The target was a DUF4442 domain-containing protein from Pseudobdellovibrionaceae.

Target sequence: MSKGIELEQNLRQQLQNAKDGLKSQLEERGIRLSAADLAALLEEVSPKASHAALSYALDIVRPFSAGMGLRISRLSDTQVEMVVPARTRNLNEVKTMHEGALVTAAIEAAKLLWMRHAPMGSFEINVTRLESELFKVTSEECRVRMELPETVREVVLAEVRDHREAKAEVELKVFDSNDQAVAEFRLHLSFKHTPALPGSEG

Starting nanobody, numbered sequentially rather than by an antibody scheme: EVQLQESGGGLVQAGGSLRLSCAASGSDYQIIDVGWYRQAPGKQREVVAVIQKSGSKLYVDSVKGRFTISRDNAKNTVYLQMNSLKPEDTAVYYCNVFIYGKDSRDEWGKGTLVTVSS

Predicted structure:
Amino acid sequence: MSKGIELEQNLRQQLQNAKDGLKSQLEERGIRLSAADLAALLEEVSPKASHAALSYALDIVRPFSAGMGLRISRLSDTQVEMVVPARTRNLNEVKTMHEGALVTAAIEAAKLLWMRHAPMGSFEINVTRLESELFKVTSEECRVRMELPETVREVVLAEVRDHREAKAEVELKVFDSNDQAVAEFRLHLSFKHTPALPGSEG
Amino acid sequence: EVQLQESGGGLVQAGGSLRLSCAASGSDYQIIDVGWYRQAPGKQREVVAVIQKSGSKLYVDSVKGRFTISRDNAKNTVYLQMNSLKPEDTAVYYCNVFIYGKDSRDEWGKGTLVTVSS
Repeated sequence: MSKGIELEQNLRQQLQNAKDGLKSQLEERGIRLSAADLAALLEEVSPKASHAALSYALDIVRPFSAGMGLRISRLSDTQVEMVVPARTRNLNEVKTMHEGALVTAAIEAAKLLWMRHAPMGSFEINVTRLESELFKVTSEECRVRMELPETVREVVLAEVRDHREAKAEVELKVFDSNDQAVAEFRLHLSFKHTPALPGSEG
Repeated sequence: EVQLQESGGGLVQAGGSLRLSCAASGSDYQIIDVGWYRQAPGKQREVVAVIQKSGSKLYVDSVKGRFTISRDNAKNTVYLQMNSLKPEDTAVYYCNVFIYGKDSRDEWGKGTLVTVSS
């Protein structure tokens, strides 16, 4: 039982060390990469392997969502889809999908897709308002999907570049295994640009 | 199927104003993000403003305080009010509509020319 926790902590540390080492090497050469740039580089090697590695890292690195088994099934410049498995951690007392699991997956999916576009550094992304509509109860795994229009992306990136902050709204839709709507979320996001490395601005 | 009808471009003196319109027609699509882009001669196309489903408005810095995007839901029309125009605002302005779906896509208008003379 404690071996699983120790292994998870060790993998989390190894992933962070590898990420920090690569960033350090590139910065010694005057090259700065965002988290989105690093994810894109990994995806070129193997899209399926990259999705699996990102899914595993999310399960380890994000303390609140650890153990949920969230799995990335789609990730592109404009779309993310995240699977919420029907495991005990994600179910309520009557074995139906917990609404909180869906909210958590929606927030993580939104952050993941936006991190893909973080220019020279990373975004600090905070949810300032959450609106939801829940259409049905299900005992099945769910798919949380977000689409990112080019216009919204480009304005946000320009605003963060010019003023280090921006605001935007995103919508996420949740489907069951039969592609029937389960829920919808609207997240109001606040973006702040941070330097490429932690602590470089003090 | 969505059809976009742009209007309002033309020639104006620096400091003047124009109002662009983008009317959307066709299938019912009530919840879409609408944006304006512009492309100056010899330059890459750039985003100008977006109005989101909720009515939230986003602007690039070069037009803040001068341009206002708005929406009339009864007419399915989005407007771009352009005030205090400068010669560097000269460009072809394109309306863009993002259609959500299984294979989400952008739909573009044909563009309307705005010329600002000094």

All structures and binding effects described here were computed, and none was measured.

The first step made four mutations in the nanobody: I32→M, K53→R, F98→Y and D103→S. K53, in CDR2, had formed a salt bridge with target E171, and F98, in CDR3, had rested against target E147 and P149. I32 and D103 had no lasting contacts. Predicted affinity increased, and this variant became the working design. Y98 kept the ring contacts and added a hydrogen bond to E147, R53 paired with target E184 as well as E171, and M32 grazed E171. Better pairing with the target's carboxylates probably helped, although R53 also lay near the target's positive K173 and R186, and no mutation could be credited alone.

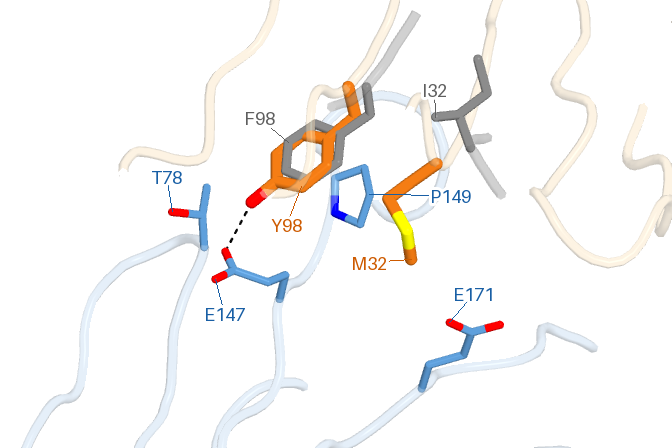
Nanobody mutations F98→Y and I32→M beside target T78, E147, P149 and E171, with old side chains in gray, new ones in orange and target residues in blue. In every panel, a dashed line is a polar contact in that particular model; the text counts only contacts that most of the models share.

Step two, Y98→G, removed the nanobody side chain that lay on target P149 and hydrogen-bonded to E147. The calculation strongly disfavored it and gave no reliable binding arrangement. Glycine offers neither a ring to cover proline nor a hydroxyl for glutamate, and its flexibility may also have loosened CDR3.

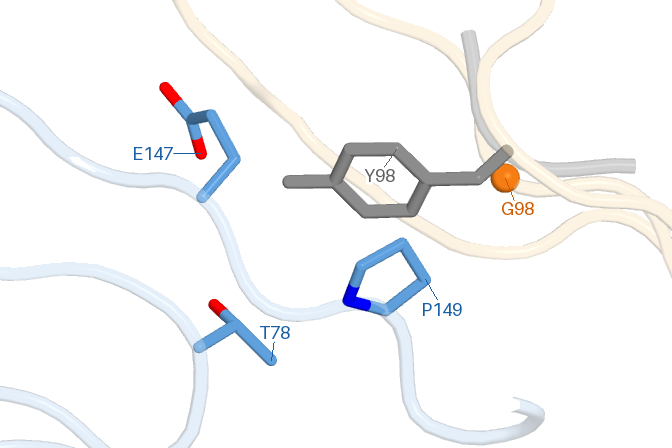
Y98→G with target T78, E147 and P149.

The third step combined D33→Y, L58→M, Y59→R and N96→M. Nanobody D33 had touched target P149 and V152, L58 had leaned on V155, Y59 had brushed V155 and E159, and N96 had met T151. By the model, the variant was far less likely to bind, and its placement was uncertain. Larger side chains at 33 and 96 may have crowded the start of the target helix, though any of the four changes could have contributed.

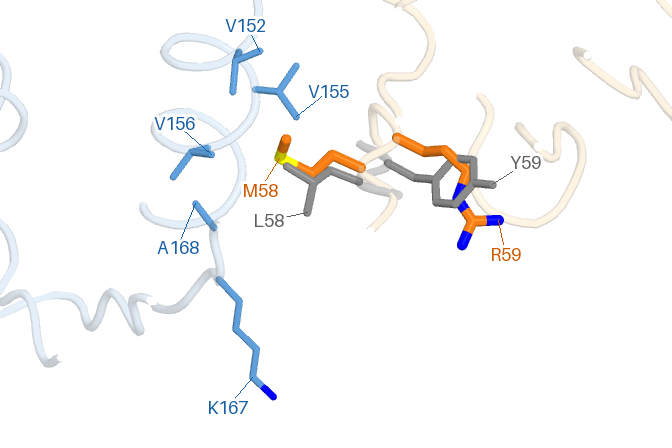
L58→M and Y59→R near target V152, V155, V156, K167 and A168.

In step four, Y98→E and Y100→E replaced two CDR3 tyrosines, both in contact with target E147 and the first also with P149. The pair was predicted to be severely damaging, and no dependable complex emerged. Trading aromatic surface for negative charge beside a target glutamate plausibly cost packing and introduced repulsion.

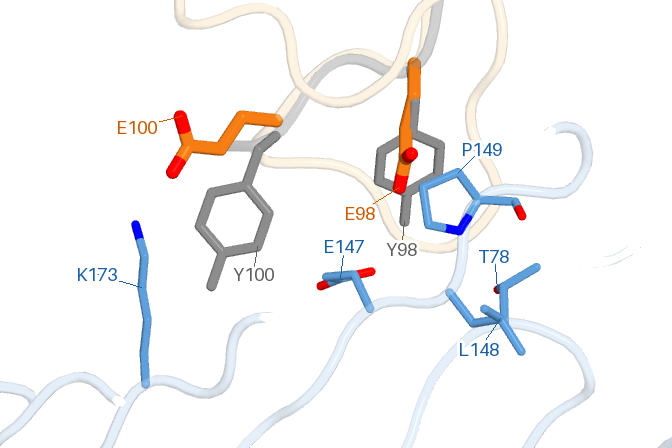
Y98→E and Y100→E, laid onto the earlier design's pose, with target T78, E147, L148, P149 and K173.

Step five paired D33→T, at the nanobody's contact with target P149 and V152, with L58→E, at its contact with V155. Predicted affinity fell sharply, and the model could not settle on an orientation. A carboxylate makes a poor partner for valine, so E58 was a reasonable suspect, but its effect was not separated from that of T33.

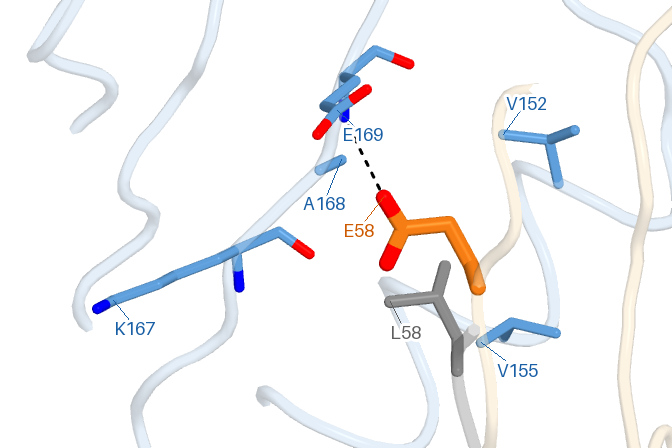
L58→E among target V152, V155, K167, A168 and E169.

The sixth step was Q52→N alone. This CDR2 glutamine had lain against target V152 and E169 and hydrogen-bonded to the E169 backbone. The mutation was heavily disfavored by the calculation, leaving the complex poorly defined. Asparagine carries the same amide on a chain one carbon shorter, which suggested that reach mattered, since a backbone partner can do little to close a gap.

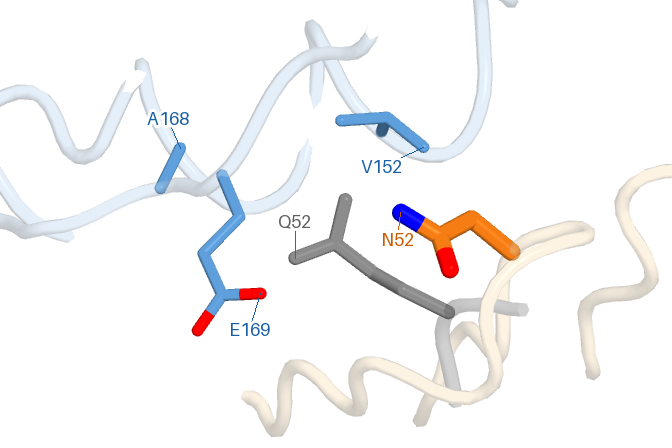
Q52→N beside target V152, A168 and E169.

Step seven, S54→D, changed a CDR2 serine that had hydrogen-bonded to target E169. The model judged the variant much less likely to bind and found no trustworthy fit. Aspartate probably failed because it set an acceptor against another acceptor, and one negative charge against another.

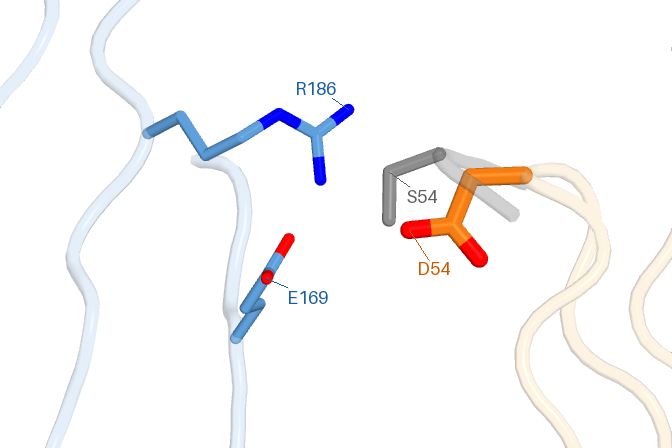
S54→D with target E169 and R186.

The eighth step introduced R53→A, Y98→D, S104→G and D106→T. Nanobody R53 had formed salt bridges with target E171 and E184, Y98 had engaged E147 and P149, S104 had hydrogen-bonded to E147, and D106 had sat near the like-charged E150. Predicted affinity decreased greatly, with no clear binding mode. The set stripped partners from target glutamates on both sides of the site. Losing the Y98 ring might have been enough, as in step two, so little could be concluded about the other mutations.

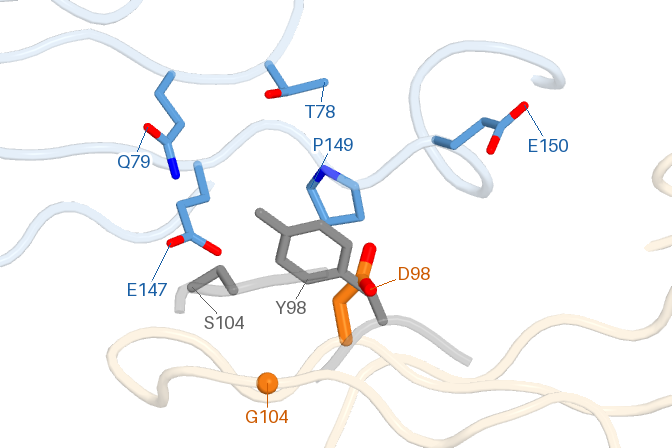
Y98→D and S104→G near target T78, Q79, E147, P149 and E150.

Step nine made V34→T, at a CDR1 position without a steady target contact, and D106→E, at the CDR3 position near target E150. These were predicted to be tolerated, with essentially no change, and were not carried forward. T34 still had no regular partner and E106 still placed a negative charge near E150, so the interface chemistry was much as before.

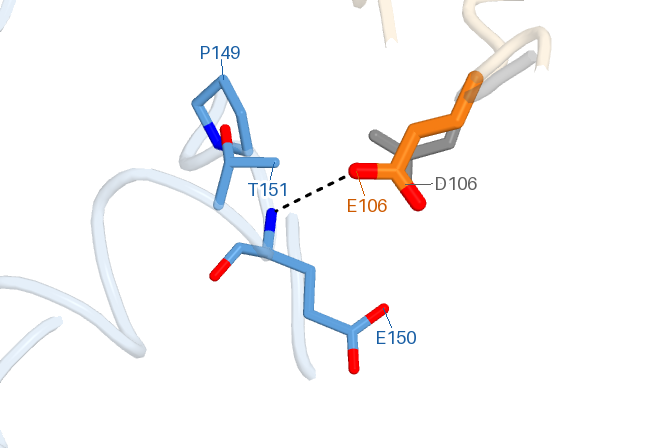
D106→E beside target P149, E150 and T151.

Step ten brought together D33→S, V50→M, L58→F and Y100→Q. Nanobody V50 had nestled against target T151, V152 and V155, while D33 had touched P149 and V152, L58 had met V155, and Y100 had lain along E147. The calculation strongly disfavored the combination and could not place it with confidence. Methionine and phenylalanine preserved hydrophobic character but may have been too bulky against the helix. The changes at 33 and 100 offered equally possible explanations.

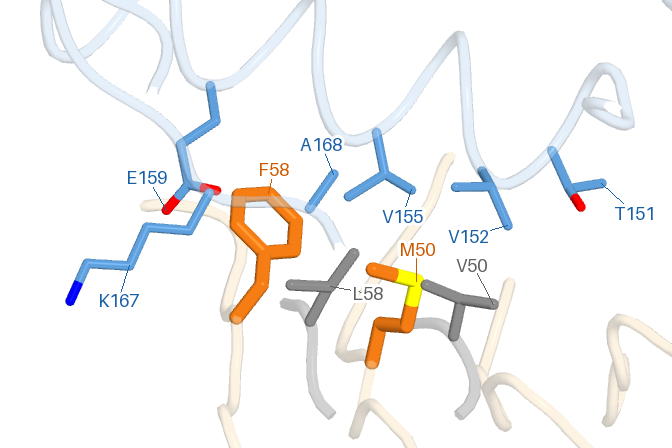
V50→M and L58→F with target T151, V152, V155, E159, K167 and A168.

In step eleven, Q30→N altered a CDR1 residue with no persistent target contact, and N96→D altered the nanobody residue resting on target T151. The result was predicted to be highly damaging, and the binding geometry was unresolved. Aspartate has nearly the shape of asparagine, so the likelier cause was a partly buried charge and the loss of an amide donor, although N30 was not tested separately.

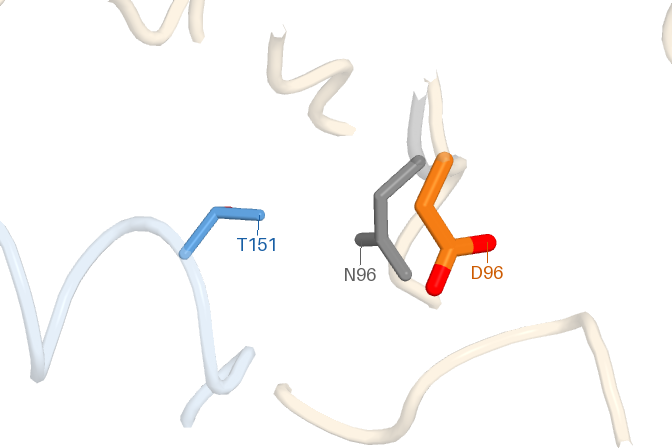
N96→D, laid onto the earlier design's pose, next to target T151.

The twelfth step, Y98→R, put a positive side chain in place of the nanobody tyrosine that contacted target E147 and P149. By the model, binding became far less likely, and no convincing complex formed. Arginine could in principle have paired with E147, but charge evidently did not suffice. Among the residues tried here, only phenylalanine and tyrosine supported a predicted complex, pointing to the aromatic ring against P149 as the main requirement.

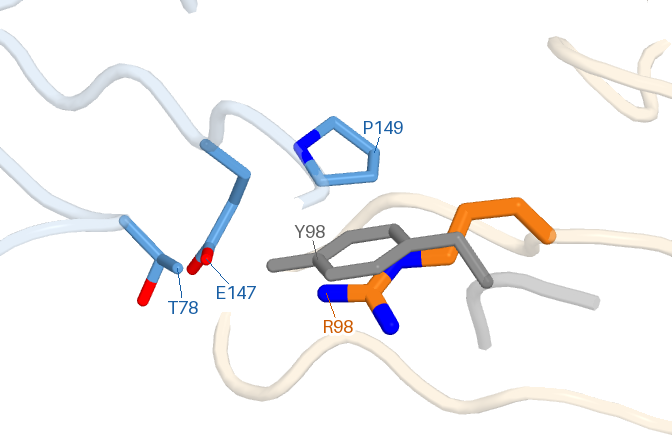
Y98→R with target T78, E147 and P149.

Step thirteen, R105→E, reversed the charge of a CDR3 residue that had no sustained contact with the target. It was favored by the calculation and was kept in the working design. E105 made no steady contact either, but its neighbors gained some: Y100 reached target P149, the G101 backbone hydrogen-bonded to E147, and S104 hydrogen-bonded to Q79. The mutation may have shifted the loop into a better-fitting shape, though the contacts did not show how.

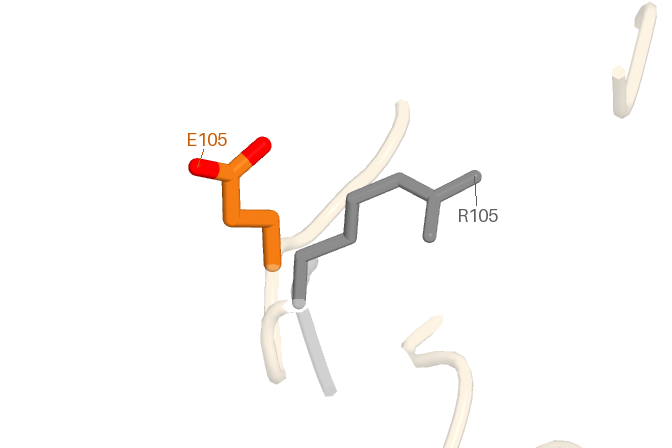
R105→E, with no target residue close enough to be drawn.

Step fourteen combined Y59→K and G101→S. Nanobody Y59 had only skimmed target V155 and E159, whereas G101 had bonded to E147 through its backbone. Predicted affinity dropped steeply. K59 remained peripheral and formed no salt bridge with E159, and S101 lacked the bond to E147. Nanobody D33 gained a contact with V152, but Y37 lost its packing against target E154, Q52 its packing against V152, and S104 its bond to Q79. The loop may have needed a backbone conformation accessible to glycine, although K59 could have shared responsibility.

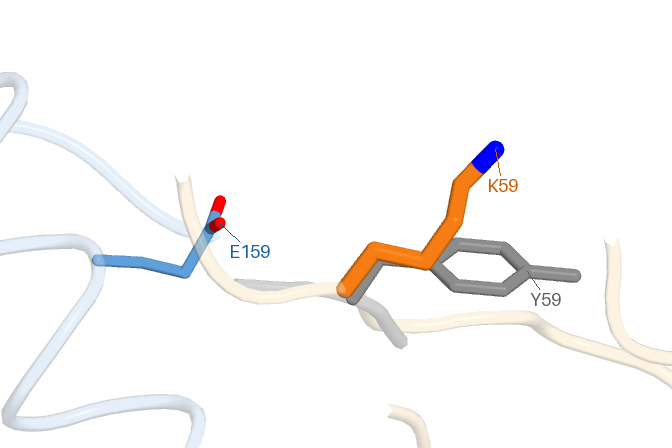
Y59→K near target E159.

Step fifteen made S54→W and D106→T, replacing the nanobody serine bonded to target E169 and the aspartate near E150. The pair was predicted to be advantageous and entered the working design. W54 retained a hydrogen bond to E169 while spreading over target E169, V170, E171 and R186, and T106 removed the like charge near E150 without making a steady contact. Nanobody V50 shifted from V155 toward V152, and N96 no longer packed against T151. Unlike aspartate at 54, tryptophan supplied a neutral donor and a broad surface. That and the relief of repulsion at 106 could each have helped.

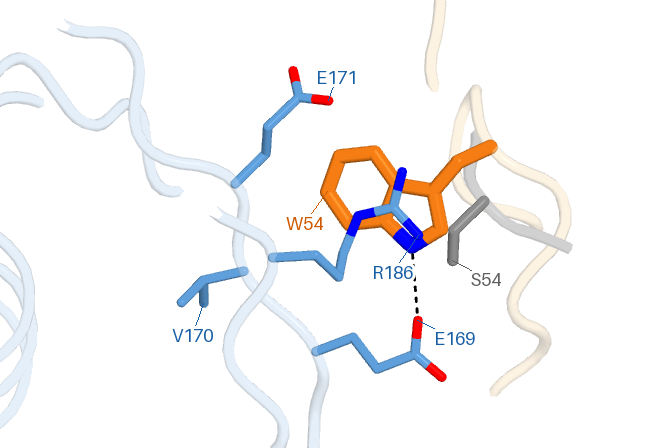
S54→W with target E169, V170, E171 and R186.

This variant was the best overall, carrying I32→M, K53→R, S54→W, F98→Y, D103→S, R105→E and D106→T. Its modelled interface was well defined, and it was predicted to be far more likely to bind than the starting nanobody.

Final sequence: EVQLQESGGGLVQAGGSLRLSCAASGSDYQIMDVGWYRQAPGKQREVVAVIQRWGSKLYVDSVKGRFTISRDNAKNTVYLQMNSLKPEDTAVYYCNVYIYGKSSETEWGKGTLVTVSS

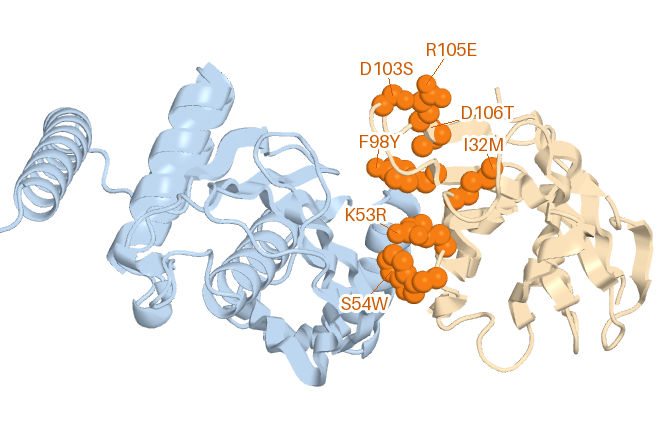
The final complex, with the target in pale blue, the nanobody in pale orange and side chains that differ from the start as orange spheres.

The predictions favored a binder that covered the target's helix with compact side chains and met the acidic strands beside it with aromatic rings and hydrogen-bond donors. At target E147 and P149, that meant an aromatic residue at nanobody position 98, supported by Y100, the G101 backbone and S104, with E105 helping indirectly. Along target E169 to E171, it meant the full reach of Q52, a positive residue at 53 and a neutral donor at 54, where tryptophan added packing.

At the helix, the favored designs retained nanobody Y37, V47, V50, L58 and N96 against target T151, V152, E154 and V155, flanked by D33 at P149, K64 at E159 and D61 at H163. The evidence here was less specific, because these positions were changed only in groups or not at all. The calculations argued most clearly against losing the ring at 98, shortening Q52 or placing an acid at 54. More tentatively, they warned against negative charge at 58, 96 or 100, extra bulk against the helix, and replacing G101.